# Swapping nanobody residues against a peptidylprolyl isomerase

Target, a peptidylprolyl isomerase from placental mammals: MGVQVETISPGDGRTFPKRGQTCVVHYTGMLEDGKKFDSSRDRNKPFKFMLGKQEVIRGWEEGVAQMSVGQRAKLTISPDYAYGATGHPGIIPPNATLVFDVELLKLE

Starting nanobody: QLQLVESGGGLVQAGGSMRLSCAASGTITYWPMGWHRQAPGKQRELVAKIIGGSTTYDDSVKGRFTISRDNTKNTVYLQMNSLKVEDTAVYYCAAKNPVDRRGPYWGQGTQVTVSS

This is the structural model for those sequences.
């Protein structure tokens, strides 16, 4: 499975992102060993993307779509749903499994 | 939307030095940052890149240019020494949000003109 979603805090259980909606999230991205490589919380500014437009990695497309508004979840994303064999030089090694703490704040 | 504003460009004689600054409108601590340049009639090319603590330079500027960052000021610098006429270009700052596939954020550029 390319992305595993584990709830940290529940959402409303009713309002799920649909293709074409803008997801407003806070996130922290980590390597499997817990090393942080990115965080919108450190920027104190939520990140926005439109679902279904491939604006983010595939693990986010499929993972965030399973979350309801207000939910905070741990997304564990296999390399083929993230940066694959190439990685992101200097930040994410090749074939890295990534862990994201994502909170779906609202839909627009 | 993140905004990048370059400054520090201008006219300088060959052999001189100049420091460019790129101020970001938000925290960019973990983001790959880079300087690119575009000379008249040429395509935009990478000059220097900084990712975490690692720096990378185009061969034409190695030993003369230094990229650095100050995360407390959300600012990236390009120190340019031993300037040559061929360094004349518009210099652009770029920032890449690691999770955002829509491509890098670009500044509007600052002109550097090196005269002989």
């Amino acid at each position: 499975m390319g992305v595993q979603v584990e709830t940290i805090s529940p959402g409303d259980g009713r309002t799920f992102p649909k293709r074409g909606q803008t997801c407003v999230v806070h996130y922290t991205g980590m390597l499997e060993d817990g090393k942080k490589f990115d965080s919108s919380r450190d920027r104190n500014k939520p990140f926005k993307f439109m679902l279904g437009k491939q604006e983010v990695i595939r693990g986010w497309e499929e993972g965030v779509a399973q979350m309801s508004v207000g939910q905070r979840a741990k997304l564990t994303i296999s390399p083929d749903y993230a940066y694959g064999a190439t990685g992101h030089p200097g930040i994410i090694p090749p074939n890295a499994t990534l862990v994201f703490d994502v909170e779906l704040l609202k839909l627009e | 939307q993140l905004q990048l504003v370059e400054s520090g460009g201008g006219l300088v004689q060959a052999g001189g030095s100049m420091r460019l600054s790129c101020a970001a409108s938000g925290t960019i601590t973990y983001w790959p940052m880079g300087w690119h340049r575009q000379a008249p009639g040429k395509q935009r090319e990478l000059v220097a890149k900084i990712i975490g603590g690692s720096t990378t330079y185009d061969d034409s500027v190695k030993g003369r240019f230094t990229i650095s960052r100050d995360n407390t000021k959300n600012t990236v610098y390009l120190q340019m020494n031993s300037l040559k006429v061929e360094d004349t270009a518009v210099y652009y700052c770029a920032a890449k949000n690691p999770v955002d596939r829509r491509g890098p954020y670009w500044g509007q550029g600052t002109q550097v003109t090196v005269s002989s």

The site on the target was a hydrophobic pocket lined by Tyr27, Phe37, Phe47, Val56, Ile57, Trp60, Tyr83 and Phe100. Around it lay the target's charged Asp38, Asp42, Arg43 and Glu55, and its loop from His88 to Ile92.

All structures and outcomes here were predicted by computer, with no experimental check. Numbering runs sequentially along each chain, without an antibody scheme. Every swap was in the nanobody, and "the parent" means the best design at that point.

## CDR3 at the pocket, CDR1 and CDR2 at the rim

The first mutant combined Ile51 to Val with Arg101 to Leu. Ile51, in CDR2, had touched target Gly90. Arg101, in CDR3, had lain against target Glu55, Val56 and Ile57, with a backbone-to-backbone hydrogen bond to Glu55. This mutant was expected to bind more avidly and became the parent. Leu101 kept those contacts and Val51 added target Ile91. Leucine plausibly suited its greasy neighbours, though neither swap was tested alone.

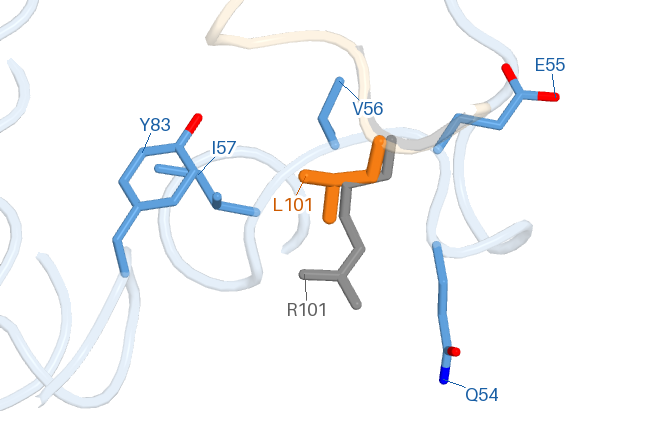
Arg101 to Leu beside target Glu55, Val56 and Ile57, with the old side chain gray, the new one orange and target residues blue. Dashes in these pictures mark polar contacts in a single prediction; a bond that most other predictions lack is treated as absent in the text.

Next came Leu101 to Thr, on that same stretch of target Glu55 to Ile57. The predicted interaction suffered badly. No reliable binding pose emerged; threonine was probably too short and polar to cover the patch.

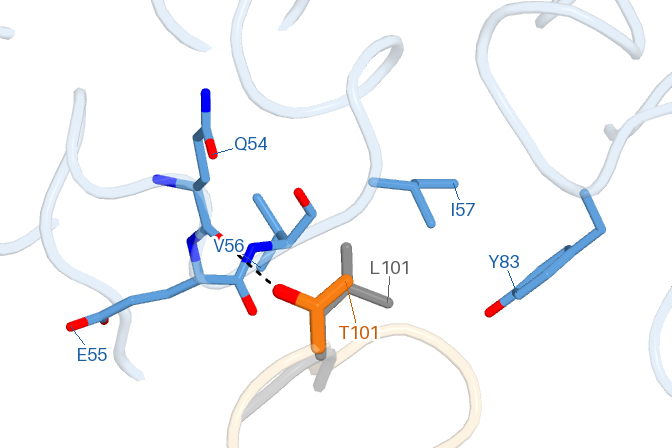
Leu101 to Thr beside target Glu55, Val56 and Ile57.

Trp31 to Tyr, in CDR1, was paired with Val51 to Ile. Trp31 had hydrogen-bonded to target Asp38 and leaned on target Arg43, while Val51 touched target Gly90 and Ile91. The modelled result was weaker binding. Ile51 kept both contacts, but Tyr31 lacked the hydrogen bond, making it the likelier culprit.

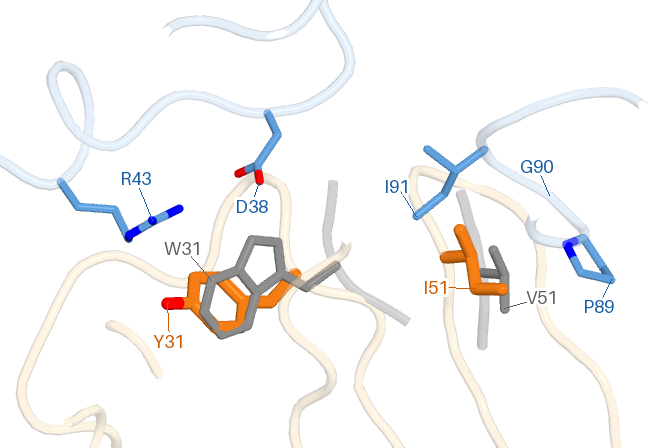
Val51 to Ile and Trp31 to Tyr near target Asp38, Arg43, Gly90 and Ile91.

Asn97 to Ser changed a CDR3 residue that only grazed target Tyr27, Asp38, Arg43 and Phe47. The swap was predicted to be beneficial and was carried forward. Ser97 made a backbone hydrogen bond to target His88, and binder Gln1 reached target Phe47 and Lys48, although some CDR1 contacts went. The smaller side chain may have let the loop settle better.

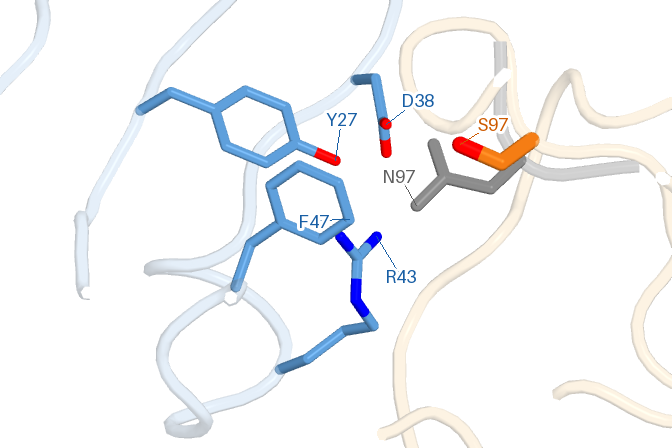
Asn97 to Ser among target Tyr27, Asp38, Arg43 and Phe47.

Pro104 to Asp altered a CDR3 position with no lasting target contact. The mutant was expected to bind less avidly than the parent. Aspartate made none either, so the contacts did not explain this; perhaps proline had stiffened the loop.

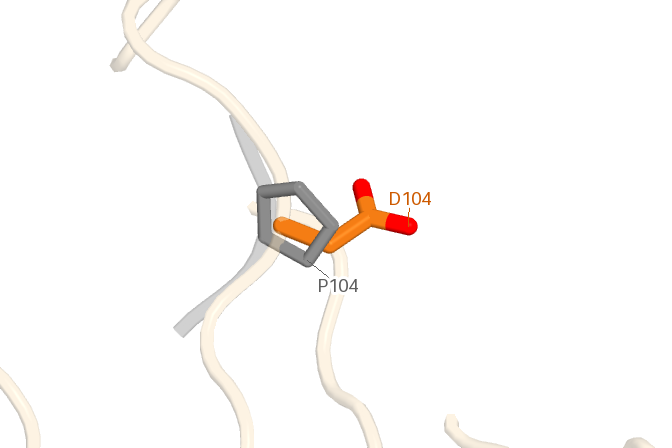
Pro104 to Asp, with no target residue near enough to draw.

Leu101 to Ile came with Arg102 to Lys. Leu101 had covered target Glu55 to Ile57 and, by now, Tyr83. Arg102 had formed a salt bridge with target Glu55 and a hydrogen bond to the backbone of target Lys48. The computed interaction suffered. Ile101 kept leucine's contacts, and Lys102 kept the salt bridge but lost the hydrogen bond. Either that loss or isoleucine's different branching could have been responsible.

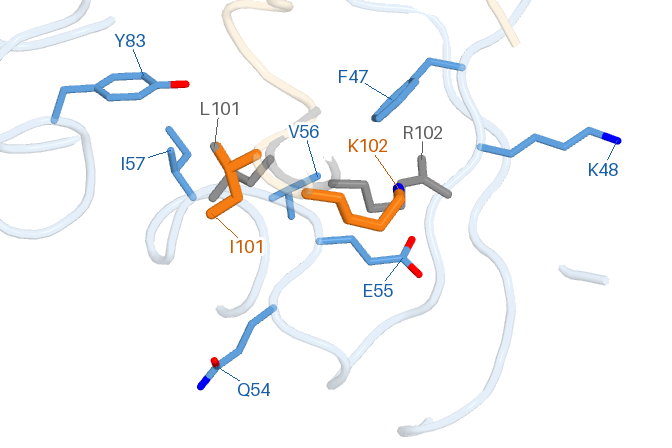
Leu101 to Ile and Arg102 to Lys near target Lys48, Glu55, Val56 and Ile57.

## CDR1 along the rim

Pro32 to His replaced a ring that rested on target His88 and Ile91. The predicted result was reduced binding. His32 touched target His88 and Pro89, hydrogen-bonding to the latter's backbone, but left target Ile91. Binder Thr27 and Ser97 also lost backbone hydrogen bonds, and the new bond apparently could not compensate.

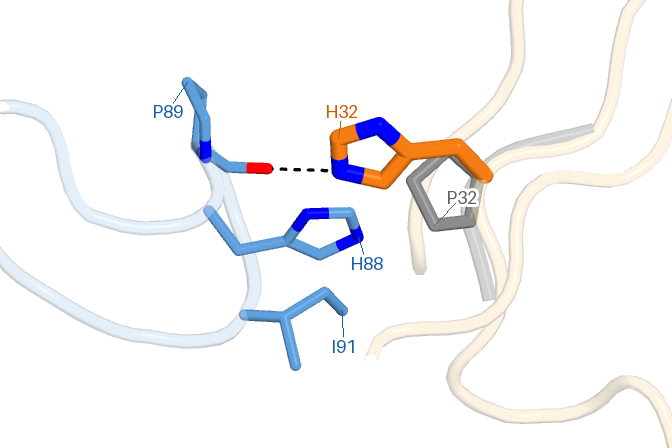
Pro32 to His beside target His88, Pro89 and Ile91.

Tyr30 to Asn removed an aromatic ring that lay against target Phe37. For predicted binding this was beneficial, and the mutant became the parent. Asn30 merely brushed target Gly90 and Ile91, while binder Trp31 regained a contact with target Arg43. Losing bulk may have let the neighbouring tryptophan sit better.

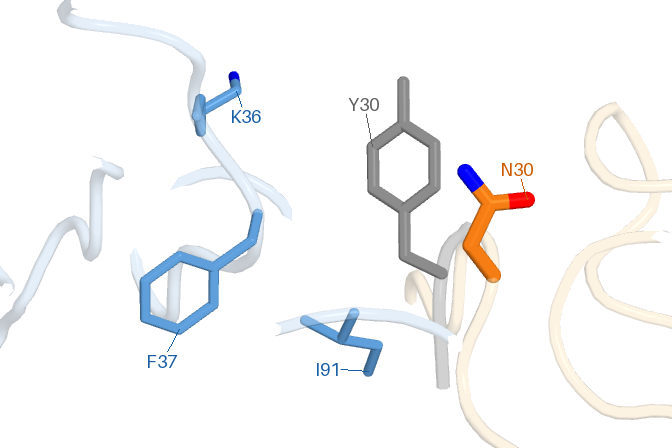
Tyr30 to Asn near target Lys36, Phe37 and Ile91.

Trp31 to Lys replaced the indole that hydrogen-bonded to target Asp38 and lay against target Asp38, Arg43 and Ile91. This mutant was expected to bind far less avidly. The pose shifted, the hydrogen bond disappeared and Lys31 sat close to target Arg43. Repulsion between the positive charges probably compounded the loss of the ring.

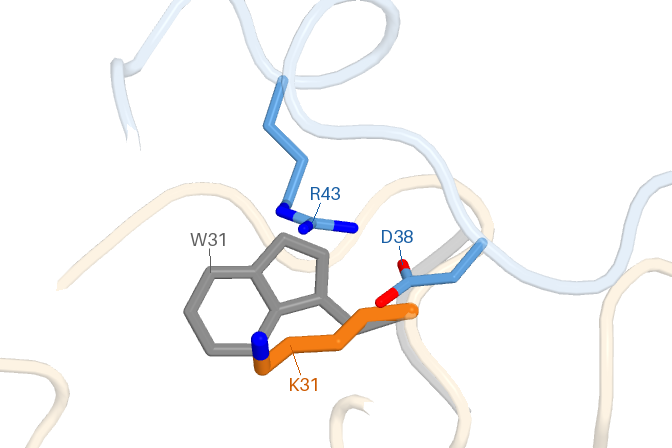
Trp31 to Lys near target Asp38 and Arg43, with the old binder laid onto the new pose.

## The pocket wall and floor

Leu101 to Asp put a negative charge where leucine had covered target Glu55, Val56, Ile57 and Tyr83. The modelled interaction suffered heavily. Asp101 kept the backbone bond and gained a hydrogen bond to target Tyr83, but no longer reached target Ile57. Burying a carboxylate on a hydrophobic patch, next to a glutamate, was probably costly.

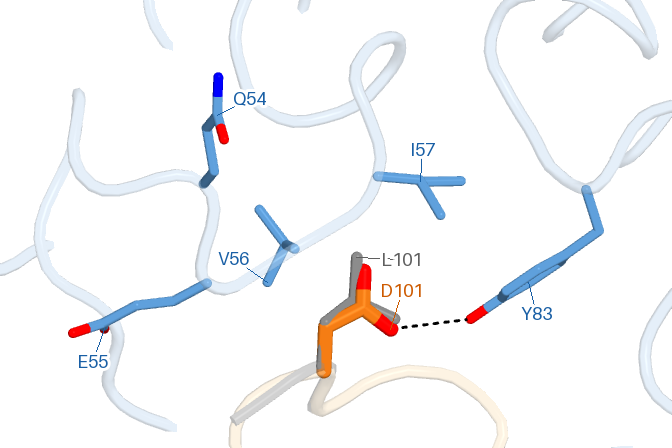
Leu101 to Asp beside target Glu55, Val56, Ile57 and Tyr83.

Asn30 to Tyr and Leu101 to Arg restored two starting residues. Asn30 had skimmed target Gly90 and Ile91, and Leu101 had lined the pocket wall. Taking on both gave weaker predicted binding. Tyr30 touched target Phe37 and Ile91, binder Trp31 came off target Arg43, and Arg101 missed target Tyr83. This agreed with the earlier mutants without separating the two effects.

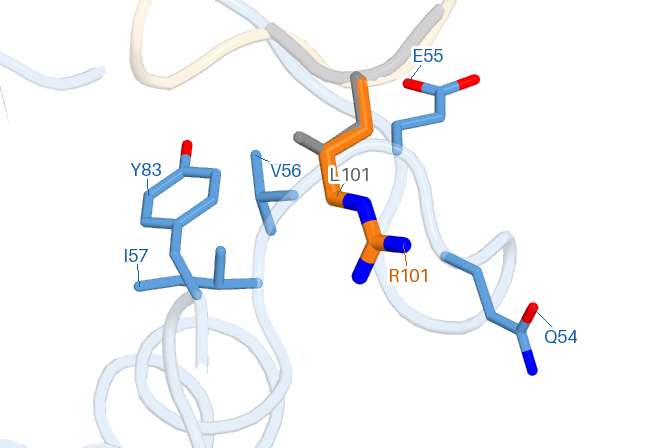
Leu101 to Arg beside target Glu55, Val56, Ile57 and Tyr83.

Lys96 to Asn was combined with Val99 to Asn, both in CDR3. Lys96 had leaned on target His88, and Val99 had sat among target Tyr27, Phe47 and Phe100. The pair was predicted to be very harmful. The mutant could not be placed with confidence. A polar amide in the aromatic pocket seemed the likelier cause, but losing Lys96 may have contributed.

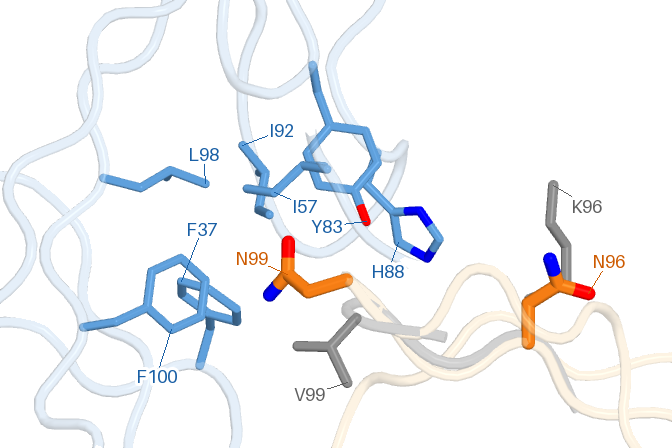
Val99 to Asn and Lys96 to Asn, laid onto the parent's pose, near target Phe37, Tyr83, His88 and Phe100.

Leu101 to Tyr enlarged the side chain facing target Glu55 to Ile57 and Tyr83. The mutant was expected to bind less avidly than the parent. Tyr101 kept all the same partners, so the contacts offered no clear reason; a flat ring may simply have fitted less snugly.

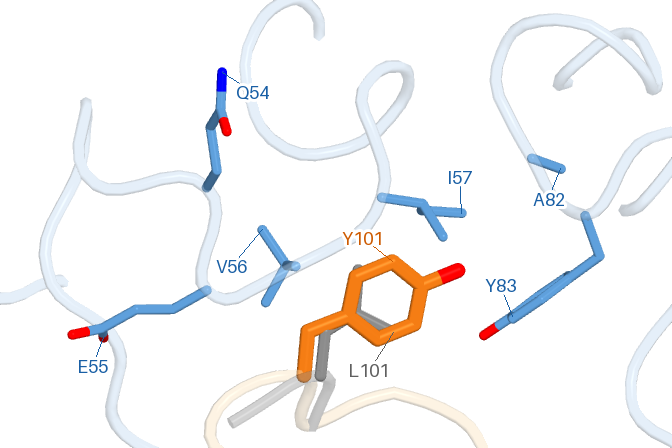
Leu101 to Tyr beside target Val56, Ile57, Ala82 and Tyr83.

Ser97 to Tyr put a large ring where serine, in this parent, only grazed target His88. The predicted interaction suffered greatly. Tyr97 pressed on target Arg43 and Phe47, and binder Val99 reached target Trp60 and Tyr83, but binder Gln1 lost its hold on target Phe47 and Lys48. With serine also beating asparagine, the position appeared to have little spare room.

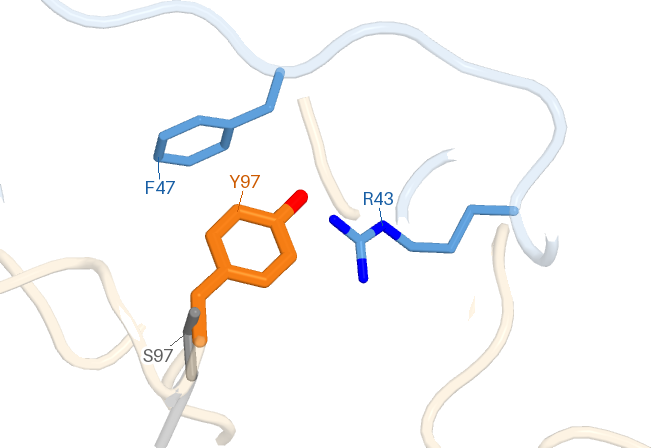
Ser97 to Tyr beside target Arg43 and Phe47.

Asp100 to Ile and Leu101 to Ile changed adjacent CDR3 residues, the first resting on target Phe47 and the second on the pocket wall. The computed result was a large loss of binding. There was no trustworthy pose to inspect, though consecutive beta-branched residues might have distorted the loop.

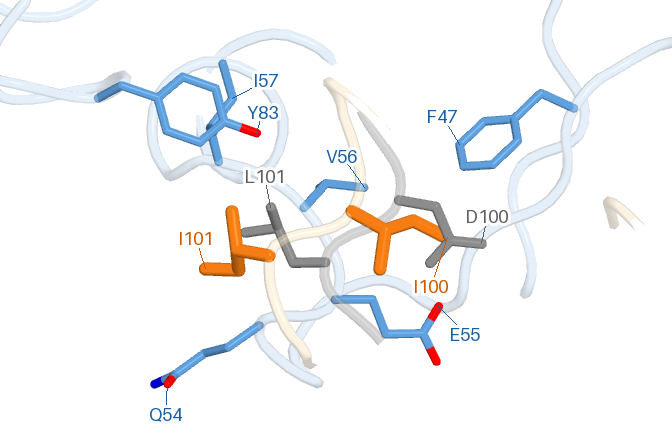
Asp100 to Ile and Leu101 to Ile near target Phe47, Glu55, Val56 and Ile57.

## CDR1 beside target Phe37 and Asp38

Asn30 to Ile put a hydrophobic residue where asparagine had lightly touched target Gly90 and Ile91. For predicted binding this was harmful. Ile30 lay against target Phe37 and Ile91, while binder Val51 lost contact with target Pro89. As with tyrosine, filling this space may have disturbed the fit nearby.

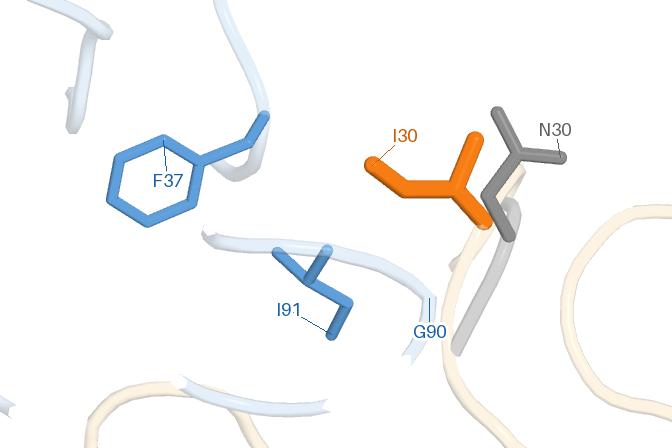
Asn30 to Ile near target Phe37, Gly90 and Ile91.

Trp31 to Tyr, now on its own, shrank the ring that touched target Asp38, Arg43 and Ile91. This mutant was expected to bind less avidly. Tyr31 kept the hydrogen bond to target Asp38 but lost target Arg43, the reverse of its earlier behaviour. Tryptophan's larger ring seemed better able to serve both.

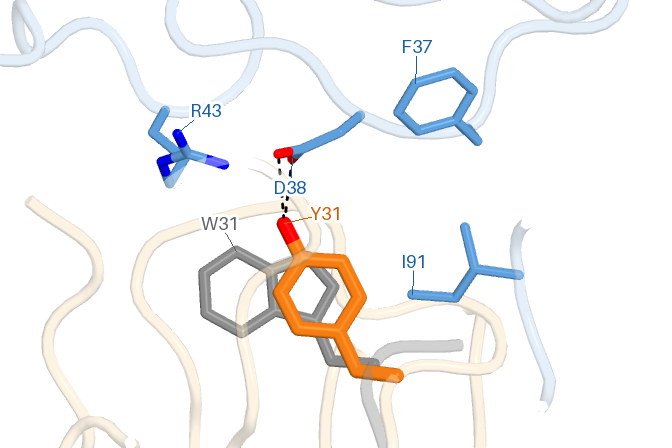
Trp31 to Tyr among target Phe37, Asp38, Arg43 and Ile91.

## CDR3 beside target Phe47 and Glu55

Leu101 to His came with Tyr105 to Val. Leu101 had covered target Glu55 to Ile57 and Tyr83, while Tyr105 scarcely reached target Phe47. The modelled interaction suffered. His101 kept leucine's contacts and added a hydrogen bond to target Tyr83, Val105 made no lasting contact, and binder Trp31 lost its bond to target Asp38 and its contact with target Arg43. Histidine's polarity may have hurt, though the swaps were not separated.

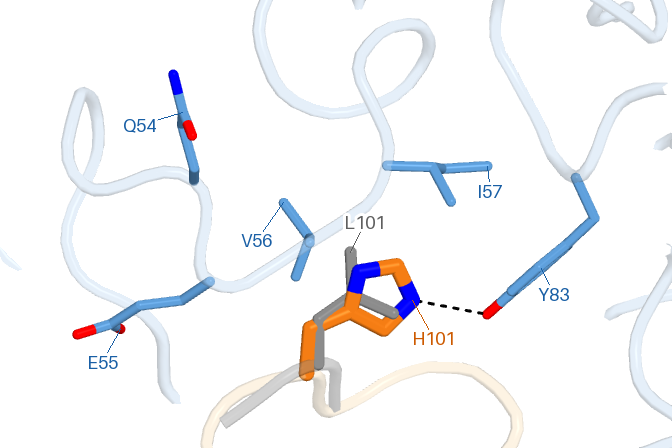
Leu101 to His beside target Glu55, Val56, Ile57 and Tyr83.

Asp100 to Ile was then made alone, at the position resting on target Phe47. The predicted result was a severe loss of binding. Again no dependable pose emerged, so this swap could by itself account for the double isoleucine result. Contacts gave no explanation, but aspartate often supports tight turns that isoleucine adopts poorly.

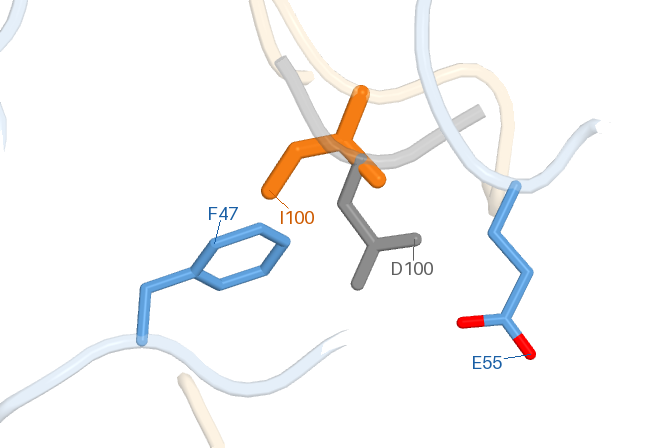
Asp100 to Ile near target Phe47 and Glu55.

## The whole interface

The best design carried Tyr30 to Asn, Ile51 to Val, Asn97 to Ser and Arg101 to Leu. It was predicted to bind far better than the starting nanobody, with a confidently modelled interface.

Final sequence: QLQLVESGGGLVQAGGSMRLSCAASGTITNWPMGWHRQAPGKQRELVAKIVGGSTTYDDSVKGRFTISRDNTKNTVYLQMNSLKVEDTAVYYCAAKSPVDLRGPYWGQGTQVTVSS

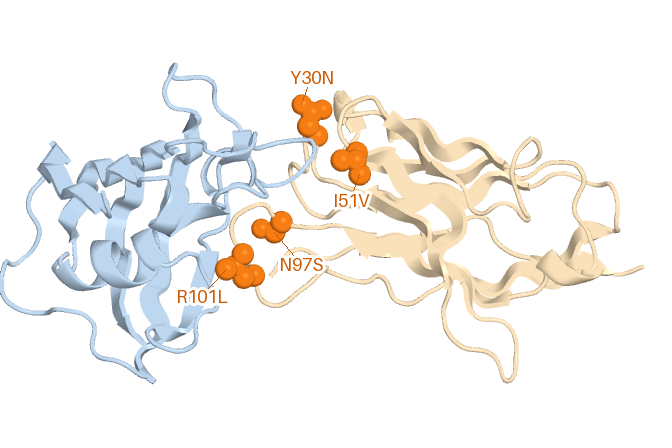
The final complex, with the target pale blue, the binder pale orange and side chains that differ from the start as orange spheres.

The predictions favoured a CDR3 that filled the pocket with aliphatic side chains: Val99 among the target's aromatic rings, and Leu101 against target Val56, Ile57 and Tyr83, its backbone bonded to target Glu55. Around these, binder Pro98 bonded through its backbone to target Tyr83, binder Asp100 rested on target Phe47, and binder Arg102 linked target Glu55 and Lys48. At the rim they favoured binder Trp31 across target Asp38 and Arg43, and binder Pro32 against target His88 and Ile91. Binder positions 97 and 30 did best with small polar residues that made little contact.

On the binder, the predictions argued against threonine, aspartate or tyrosine at 101, isoleucine at 100, a positive charge at 31, bulk at 97, large hydrophobic residues at 30 and aspartate in place of Pro104. They often preferred an undisturbed fit to an extra contact or hydrogen bond.